# Side-chain replacements in a minibinder against a gammaproteobacterial recombinase

Target, a recombinase from Gammaproteobacteria (possibly a single domain): MDYEEYELLVEQQRVKNNQLLEQFESHLKGEKLSEKTVSKHLNNLDFYVNHYLLYEEIIEPQNGGVEEIGYFFEGWFPRKAMWSSPESVKATITVLKKFYKYLLSQGLVSLSQYSELLEVIKENKYEWTSYYQPMESGW

Starting minibinder, 67 residues: MEFRRRRGDRPLSPSERRLERLLKYYYEKMVRRRAEGRDPSHAAARVERLAAELRERFPDYDFYFTP

The predicted pose of the binder on its target:
Amino acid sequence: MDYEEYELLVEQQRVKNNQLLEQFESHLKGEKLSEKTVSKHLNNLDFYVNHYLLYEEIIEPQNGGVEEIGYFFEGWFPRKAMWSSPESVKATITVLKKFYKYLLSQGLVSLSQYSELLEVIKENKYEWTSYYQPMESGW
Amino acid sequence: MEFRRRRGDRPLSPSERRLERLLKYYYEKMVRRRAEGRDPSHAAARVERLAAELRERFPDYDFYFTP
Repeated sequence: MDYEEYELLVEQQRVKNNQLLEQFESHLKGEKLSEKTVSKHLNNLDFYVNHYLLYEEIIEPQNGGVEEIGYFFEGWFPRKAMWSSPESVKATITVLKKFYKYLLSQGLVSLSQYSELLEVIKENKYEWTSYYQPMESGW
Repeated sequence: MEFRRRRGDRPLSPSERRLERLLKYYYEKMVRRRAEGRDPSHAAARVERLAAELRERFPDYDFYFTP
């Protein structure tokens, strides 16, 4: 597969992702979240599904949970998001849990996949937020 | 202790880069969990599956783990 063919497939997946994000946005608005909170959630989620899950191989959102989330928070996010912080990690964890619960409700992930994702998050979330401990002088 | 590619002079496909990235991540996590006295089994299962997938899909990709 040449580069141009691959990039077409990436864009096809991005279109699908954006449609799913629009559906999820409507779902969040139905949960009485503020417009500001919804926008923040969608921005964090977009970074995960459209930047992280597409940067090497095309990974559909339903396949991008359990296997990918650890490296995202431990490797990719700290290096690629200059704005990353304990607060943004916590916010991104929150929307990923909501998003994968939504995918479960749509039949796109199984209960066992969702449960495993929650266990990975529970086991690791304090480690992921501690990556951003205040920097000592002398960096 | 690291995952290493033995023959690295050809460009990797996107799928090879992803499998390499995940295999390195889970191998290191497995080793760290063992050193910490935590359960490594989830990471170990991922290492086994990812190594098998890499060997099946890309048989000319040669790799090993350093001590």

The target site was largely helical and rich in glutamate. It ran from Glu56 and Glu57 in a loop, through Glu67, Glu68, Tyr71 and Glu74, to Glu123, Asn124 and Glu127. The binder met it mainly with helix 1, supported by helix 2. All structures and changes in binding were computed, not measured in the laboratory.

Each design was made from, and compared with, the best sequence up to that point, called the parent sequence. All replacements were in the binder.

## Helix 1 and the acidic surface

Design 1 carried Arg18Met/Leu22Arg. Arg18 had formed salt bridges with target Glu57, Glu67 and Glu68 and touched Ile59, while Leu22 had rested against Glu67 and Glu68. Predicted affinity was far lower, and the binder could not be placed reliably. Methionine cannot form those salt bridges, and arginine may have fitted poorly in the leucine's space, but the two effects were not separated.

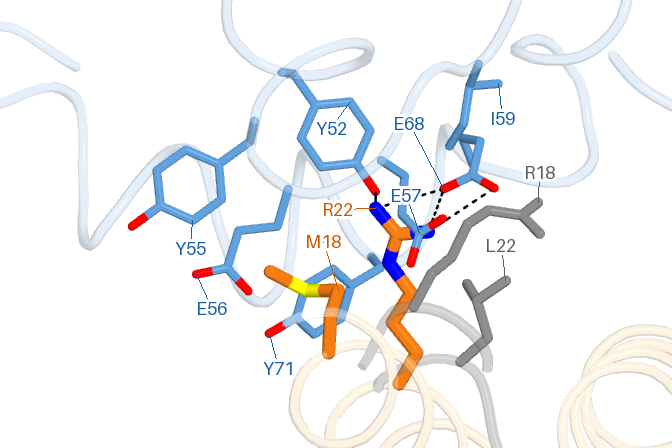
Arg18Met/Leu22Arg, with old side chains in gray, new ones in orange and target residues, including Glu57, Ile59 and Glu68, in blue. The close-ups each come from a single predicted structure, whose polar contacts are dashed; a bond that most other predictions lack is treated as absent in the text.

In design 2, Arg32Ala/Arg33His changed the end of helix 1. Arg32 had paired with target Glu74 and Glu127, and Arg33 had paired with Glu123 and hydrogen-bonded to Asn124. The design scored below the parent sequence. Neither new residue kept a steady contact, probably for lack of arginine's reach and charge.

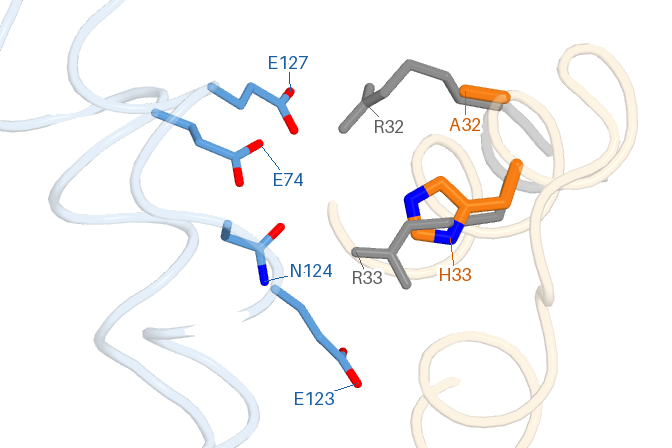
Arg32Ala/Arg33His beside target Glu74, Glu123, Asn124 and Glu127.

Design 3, Ser15Lys/Leu22His, replaced a serine hydrogen-bonded to target Glu57 and the leucine lying against Glu67 and Glu68. The modelled interface deteriorated sharply, leaving no dependable binding arrangement. A polar ring may have been unsuitable at position 22, although the loss of the serine could also have contributed.

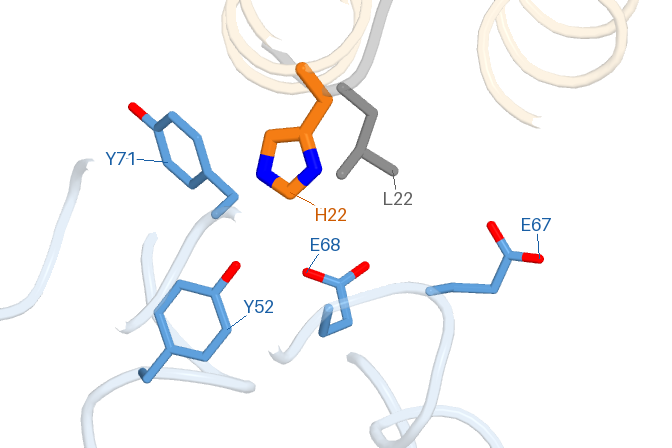
Leu22His among target Tyr52, Glu67, Glu68 and Tyr71.

Design 4 introduced Arg18Tyr/His42Asp. Arg18 had bridged target Glu57, Glu67 and Glu68, whereas His42, on helix 2, had no steady partner. The pair was predicted to be very harmful. The binder shifted, bringing Tyr18 against target Val66, Glu67 and Gln113, and Asp42 stayed unengaged. Arg18 may have held the helix in register, and an added carboxylate was plausibly unwelcome near so acidic a surface.

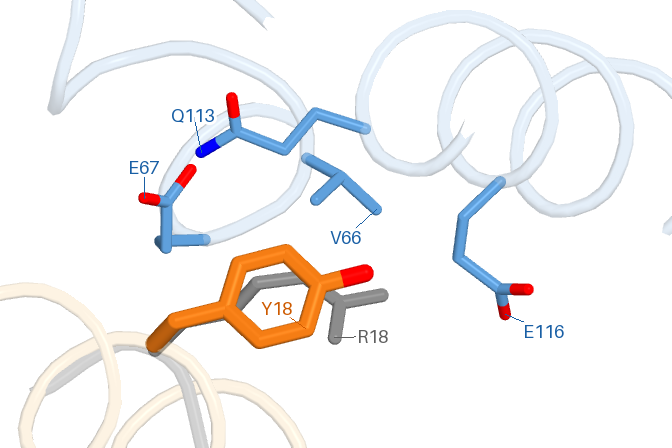
Arg18Tyr with target Val66, Glu67, Gln113 and Glu116, the old binder overlaid on the new pose.

In design 5, Arg33Phe/Arg57Thr removed the arginine engaging target Glu123 and Asn124 and a helix 2 arginine that grazed target Glu57. It scored far below the parent sequence. Phe33 only brushed Glu123, Thr57 had no stable contact, and binder Ser15 and Arg18 lost their polar bonds to Glu57. Removing positive charge at both ends of the site was a likely cause.

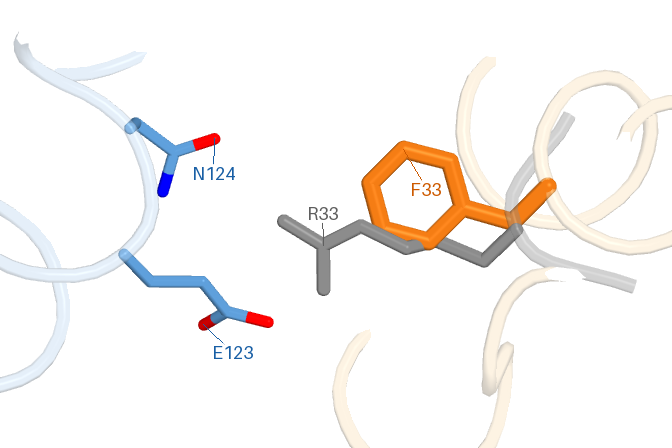
Arg33Phe next to target Glu123 and Asn124.

Design 6 made the conservative replacements Leu22Val/Arg49Lys. Leu22 had touched target Glu67 and Glu68, and Arg49 on helix 2 had formed a salt bridge with Glu67. Predicted affinity was lower. Lys49 kept the bridge, but Val22 lay against target Tyr71 instead, and binder Arg18 lost its bridges to Glu57 and Glu67. The shorter, branched valine may have changed how helix 1 was seated.

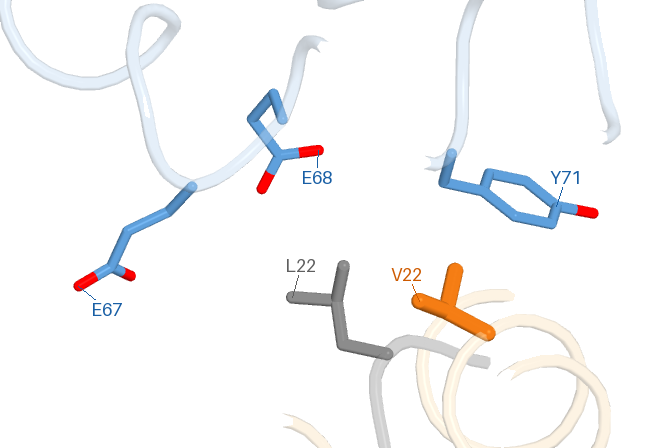
Leu22Val with target Glu67, Glu68 and Tyr71.

Lys29Leu/Arg33Leu, design 7, replaced residues that had paired with target Glu74 and Glu123, respectively, and had both hydrogen-bonded to Asn124. The modelled interface deteriorated greatly. Leu29 made only marginal contact with Asn124, and Leu33 made none that persisted. This polar patch appeared to need charges and hydrogen-bond donors, which a leucine side chain lacks.

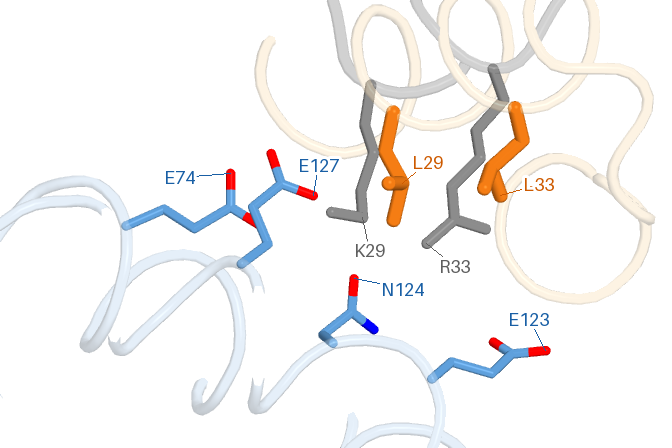
Lys29Leu/Arg33Leu facing target Glu74, Glu123, Asn124 and Glu127.

Design 8, Leu22Gln/Lys29Leu, altered the leucine beside target Glu67 and Glu68 and the lysine bonded to Glu74 and Asn124. Its predicted affinity fell far below that of the parent sequence, and no trustworthy placement emerged. The likely costs were a lost salt bridge at position 29 and poorer packing at position 22, in unknown proportion.

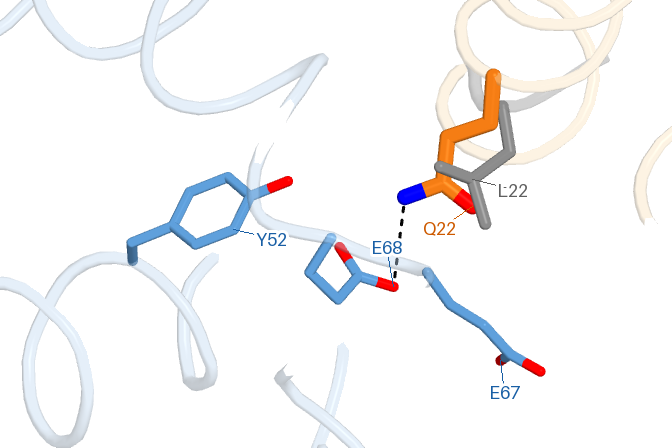
Leu22Gln near target Tyr52, Glu67 and Glu68.

## The binder's outer loops

Design 9 carried Met1Glu/Asp62Glu, at loop positions that had no steady contact with the target. The replacements were predicted to be harmless but brought no gain, and they were not kept. Neither glutamate engaged the target, which probably explained the tolerance.

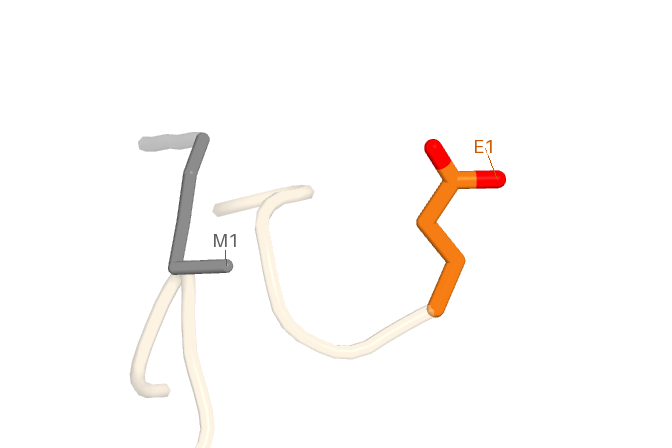
Met1Glu, with the old binder overlaid on the new pose and no target residue near enough to draw.

## Both helices around target Glu67 and Tyr71

Design 10 introduced Arg21Ile/Arg49Asp. Arg21 had bridged target Glu56 and Glu68, hydrogen-bonded to Tyr52 and leaned on Tyr71, while Arg49 had paired with Glu67. The design scored far below the parent sequence, with no reliable model of the complex. Isoleucine could not supply the polar bonds of Arg21, and Asp49 would be expected to repel Glu67.

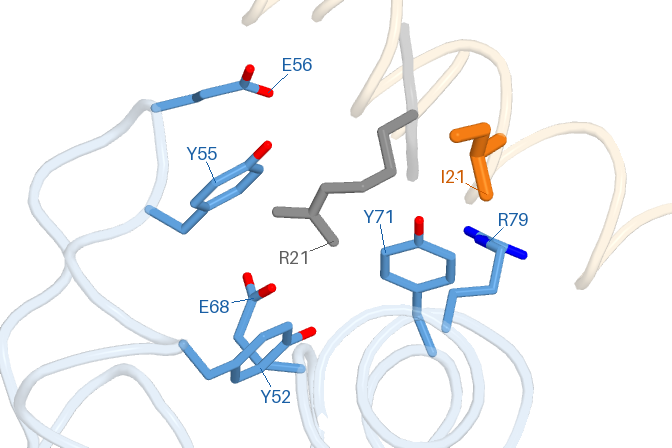
Arg21Ile among target residues including Tyr52, Glu56, Glu68 and Tyr71.

Design 11 carried Tyr25His/His42Thr. Tyr25 had lain against target Gly70, Tyr71 and Glu74, with a hydrogen bond to Glu74, and His42 had lacked a steady partner. The modelled interface improved, and this design became the parent sequence. His25 kept the Tyr71 and Glu74 contacts, while Thr42 touched target Glu123 and hydrogen-bonded to it. Elsewhere, binder Arg17 gained a salt bridge to target Glu56, Leu22 moved from Glu67 to Tyr71, and Arg18 and Arg21 lost their bridges to Glu67 and Glu68, respectively. The threonine's new bond was a plausible source of the gain, though neither replacement was tested alone.

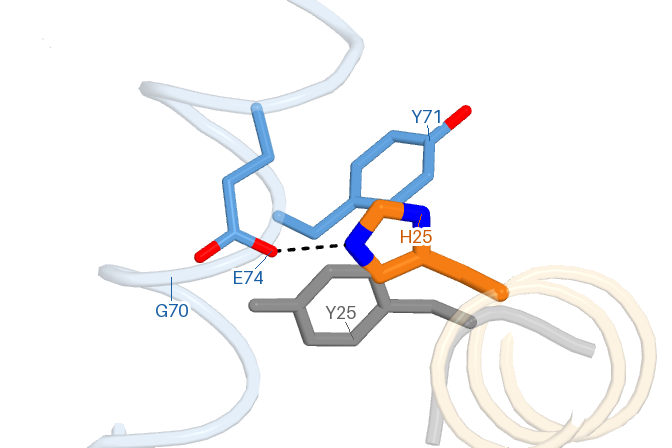
Tyr25His against target Gly70, Tyr71 and Glu74.

In design 12, Arg32Lys/Leu50Phe replaced an arginine that now only skimmed target Glu127 and a helix 2 leucine resting on Glu67. Predicted affinity was much lower. Lys32 had no stable partner, Phe50 scarcely met Glu67, and binder Tyr26 lost its hold on that glutamate. The larger ring may have disturbed the packing there, and the shorter lysine may have added to the loss.

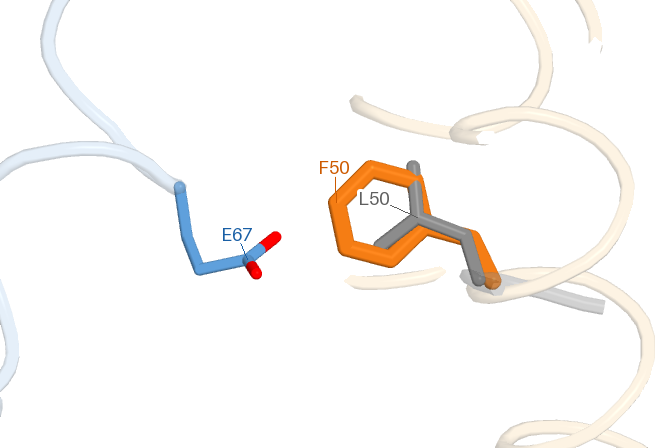
Leu50Phe beside target Glu67.

Design 13, His25Ile/Lys29Leu, changed neighbours that had both bonded to target Glu74, with His25 also touching Tyr71 and Lys29 reaching Asn124. The combination was predicted to be strongly harmful. The binder slid so that Ile25 met target Gly75, Arg79 and Trp139, and Leu29 hardly reached Glu74. Without polar partners for Glu74, helix 1 probably lost an anchor.

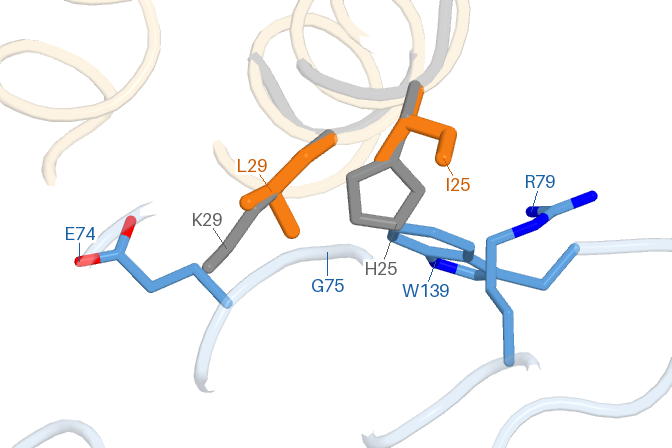
His25Ile/Lys29Leu with target Glu74, Gly75, Arg79 and Trp139, the old binder overlaid on the new pose.

Design 14 placed Leu50Phe/Arg57Met on helix 2, where Leu50 had touched target Glu67 and Arg57 now formed a salt bridge with target Glu57. It scored far below the parent sequence. Phe50 still lay against Glu67, but Met57 found no partner, and binder Ser15 and Arg18 also lost their bonds to Glu57. This echoed design 5 and suggested that Arg57 supported that network, although the phenylalanine could have shared the blame.

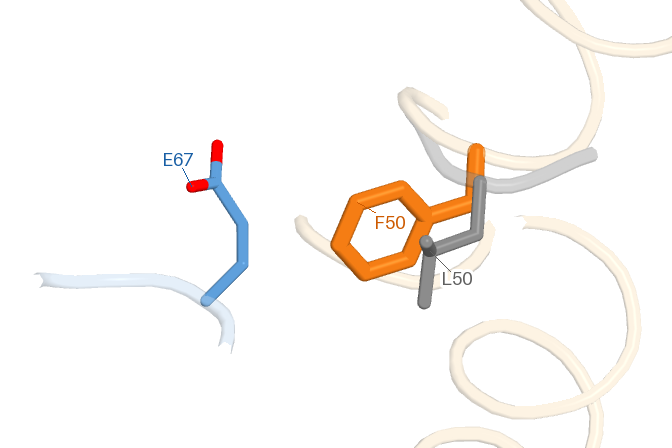
Leu50Phe and the neighbouring target Glu67.

Ser15Ala/His25Tyr, design 15, removed the hydroxyl bonded to target Glu57 and restored tyrosine where histidine had contacted Tyr71 and Glu74. Predicted affinity was essentially unchanged, and the parent sequence was retained. Ala15 still touched Glu57, and Tyr25 hydrogen-bonded to target Glu74 and the Gly70 backbone. Either polar ring thus seemed adequate at position 25, which pointed indirectly to Thr42 as the useful part of design 11.

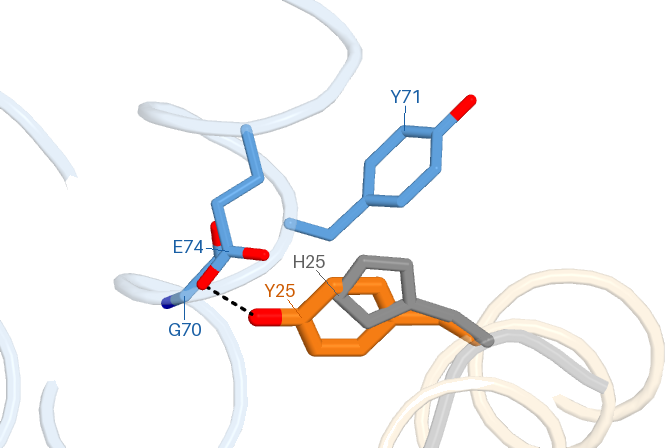
His25Tyr with target Gly70, Tyr71 and Glu74.

## Positions outside the contact face

Design 16 carried Asp9Lys/Tyr27Ala, in the N-terminal loop and helix 1, where neither original residue had steadily touched the target. Predicted affinity was higher, and both replacements passed into the parent sequence. The new residues made no steady contact either, while binder Arg49 gained a salt bridge to target Glu116 and lost its packing against Glu67. The contacts did not clearly explain the gain, although a more positive net charge may have suited the acidic target.

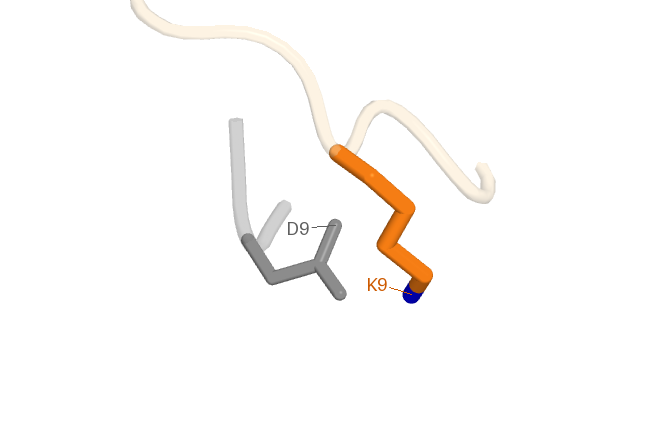
Asp9Lys, with no target residue close enough to be shown.

## The middle of helix 1 and the helix 2 arginines

Design 17 introduced Tyr26Leu/Arg32Ser. Tyr26 had rested on target Glu67 and hydrogen-bonded to the backbone of Glu67 and Tyr71, and Arg32 had paired with Glu127. The modelled interface deteriorated severely, and the binder's position became uncertain. Leucine has no hydroxyl for the backbone bonds and serine has no charge, so either loss could have mattered.

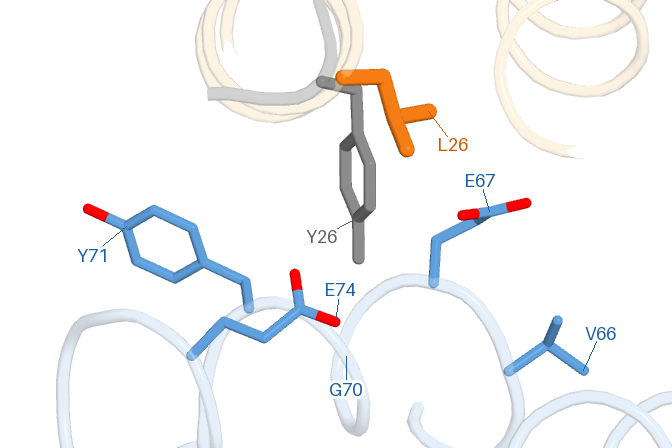
Tyr26Leu near target Val66, Glu67, Gly70, Tyr71 and Glu74.

In design 18, His25Arg/Tyr26Lys replaced the rings that had together contacted target Glu67, Tyr71 and Glu74. The result scored far below the parent sequence and gave no credible binding geometry. Even on this acidic target, flexible cations apparently could not substitute for the shape and hydrogen bonding of the rings.

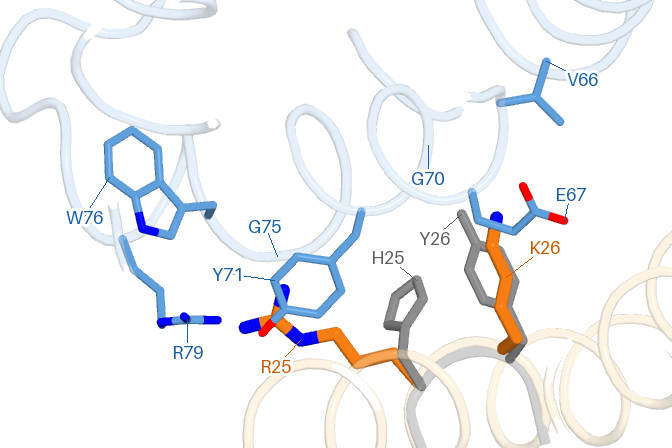
His25Arg/Tyr26Lys overlaid on the earlier design's pose, with target residues including Glu67, Gly70 and Tyr71.

Design 19 carried Arg46Phe/Arg57Leu. Arg46 had lain along target Val66 and Glu67 while pairing with Glu116, and Arg57 had paired with target Glu57. These replacements were predicted to be highly harmful. The binder adopted a different pose, with Phe46 against target Trp76, Arg79 and Lys80 and Leu57 unengaged. The helix 2 salt bridges had probably helped to set its orientation.

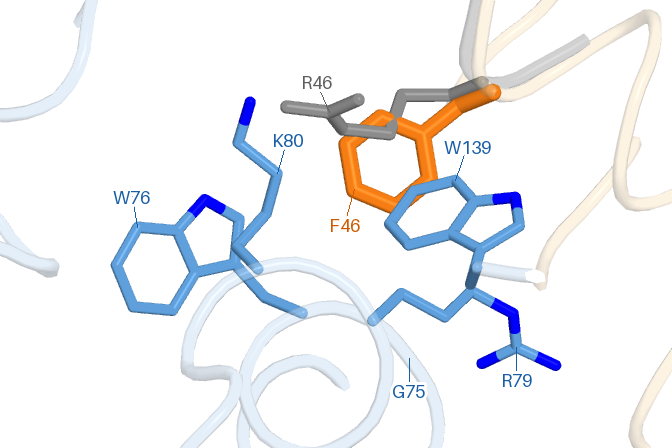
Arg46Phe with target residues including Trp76, Arg79 and Lys80, the old binder overlaid on the new pose.

## The interface as a whole

The best sequence overall was design 16, which differed from the start by Asp9Lys/Tyr25His/Tyr27Ala/His42Thr. It scored far above the starting binder, and its interface was predicted with confidence.

Final minibinder: MEFRRRRGKRPLSPSERRLERLLKHYAEKMVRRRAEGRDPSTAAARVERLAAELRERFPDYDFYFTP

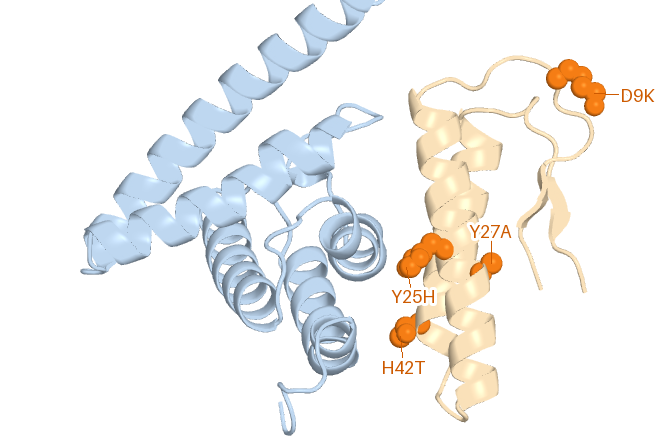
The final complex, with the target in pale blue, the binder in pale orange and side chains that differ from the start as orange spheres.

The predictions favored long, positively charged side chains spread across the target's glutamates. At one end, binder Arg17, Arg18, Arg21 and Arg57 collectively engaged target Glu56, Glu57 and Glu68. At the other, binder Lys29, Arg32, Arg33 and Arg38 covered target Glu74, Glu123, Asn124 and Glu127. From helix 2, Arg46 and Arg49 held target Glu67 and Glu116.

In the centre, the models preferred shape and hydrogen bonding to extra charge: histidine or tyrosine at binder position 25 for target Tyr71 and Glu74, tyrosine at 26 for the target backbone, and leucine at 22 and 50 for packing. Threonine at 42, bonded to target Glu123, accompanied a predicted gain, as did Asp9Lys/Tyr27Ala away from the contact face. Binder position 15 tolerated alanine, and positions 1 and 62 tolerated glutamate.

The predictions disfavored hydrophobic residues in place of the interface arginines or Lys29, aspartate at 42 or 49, phenylalanine at 50, polar or smaller residues at 22, and loss of the rings at 25 and 26. Because replacements were always made in pairs, each of these single-position preferences remained an inference.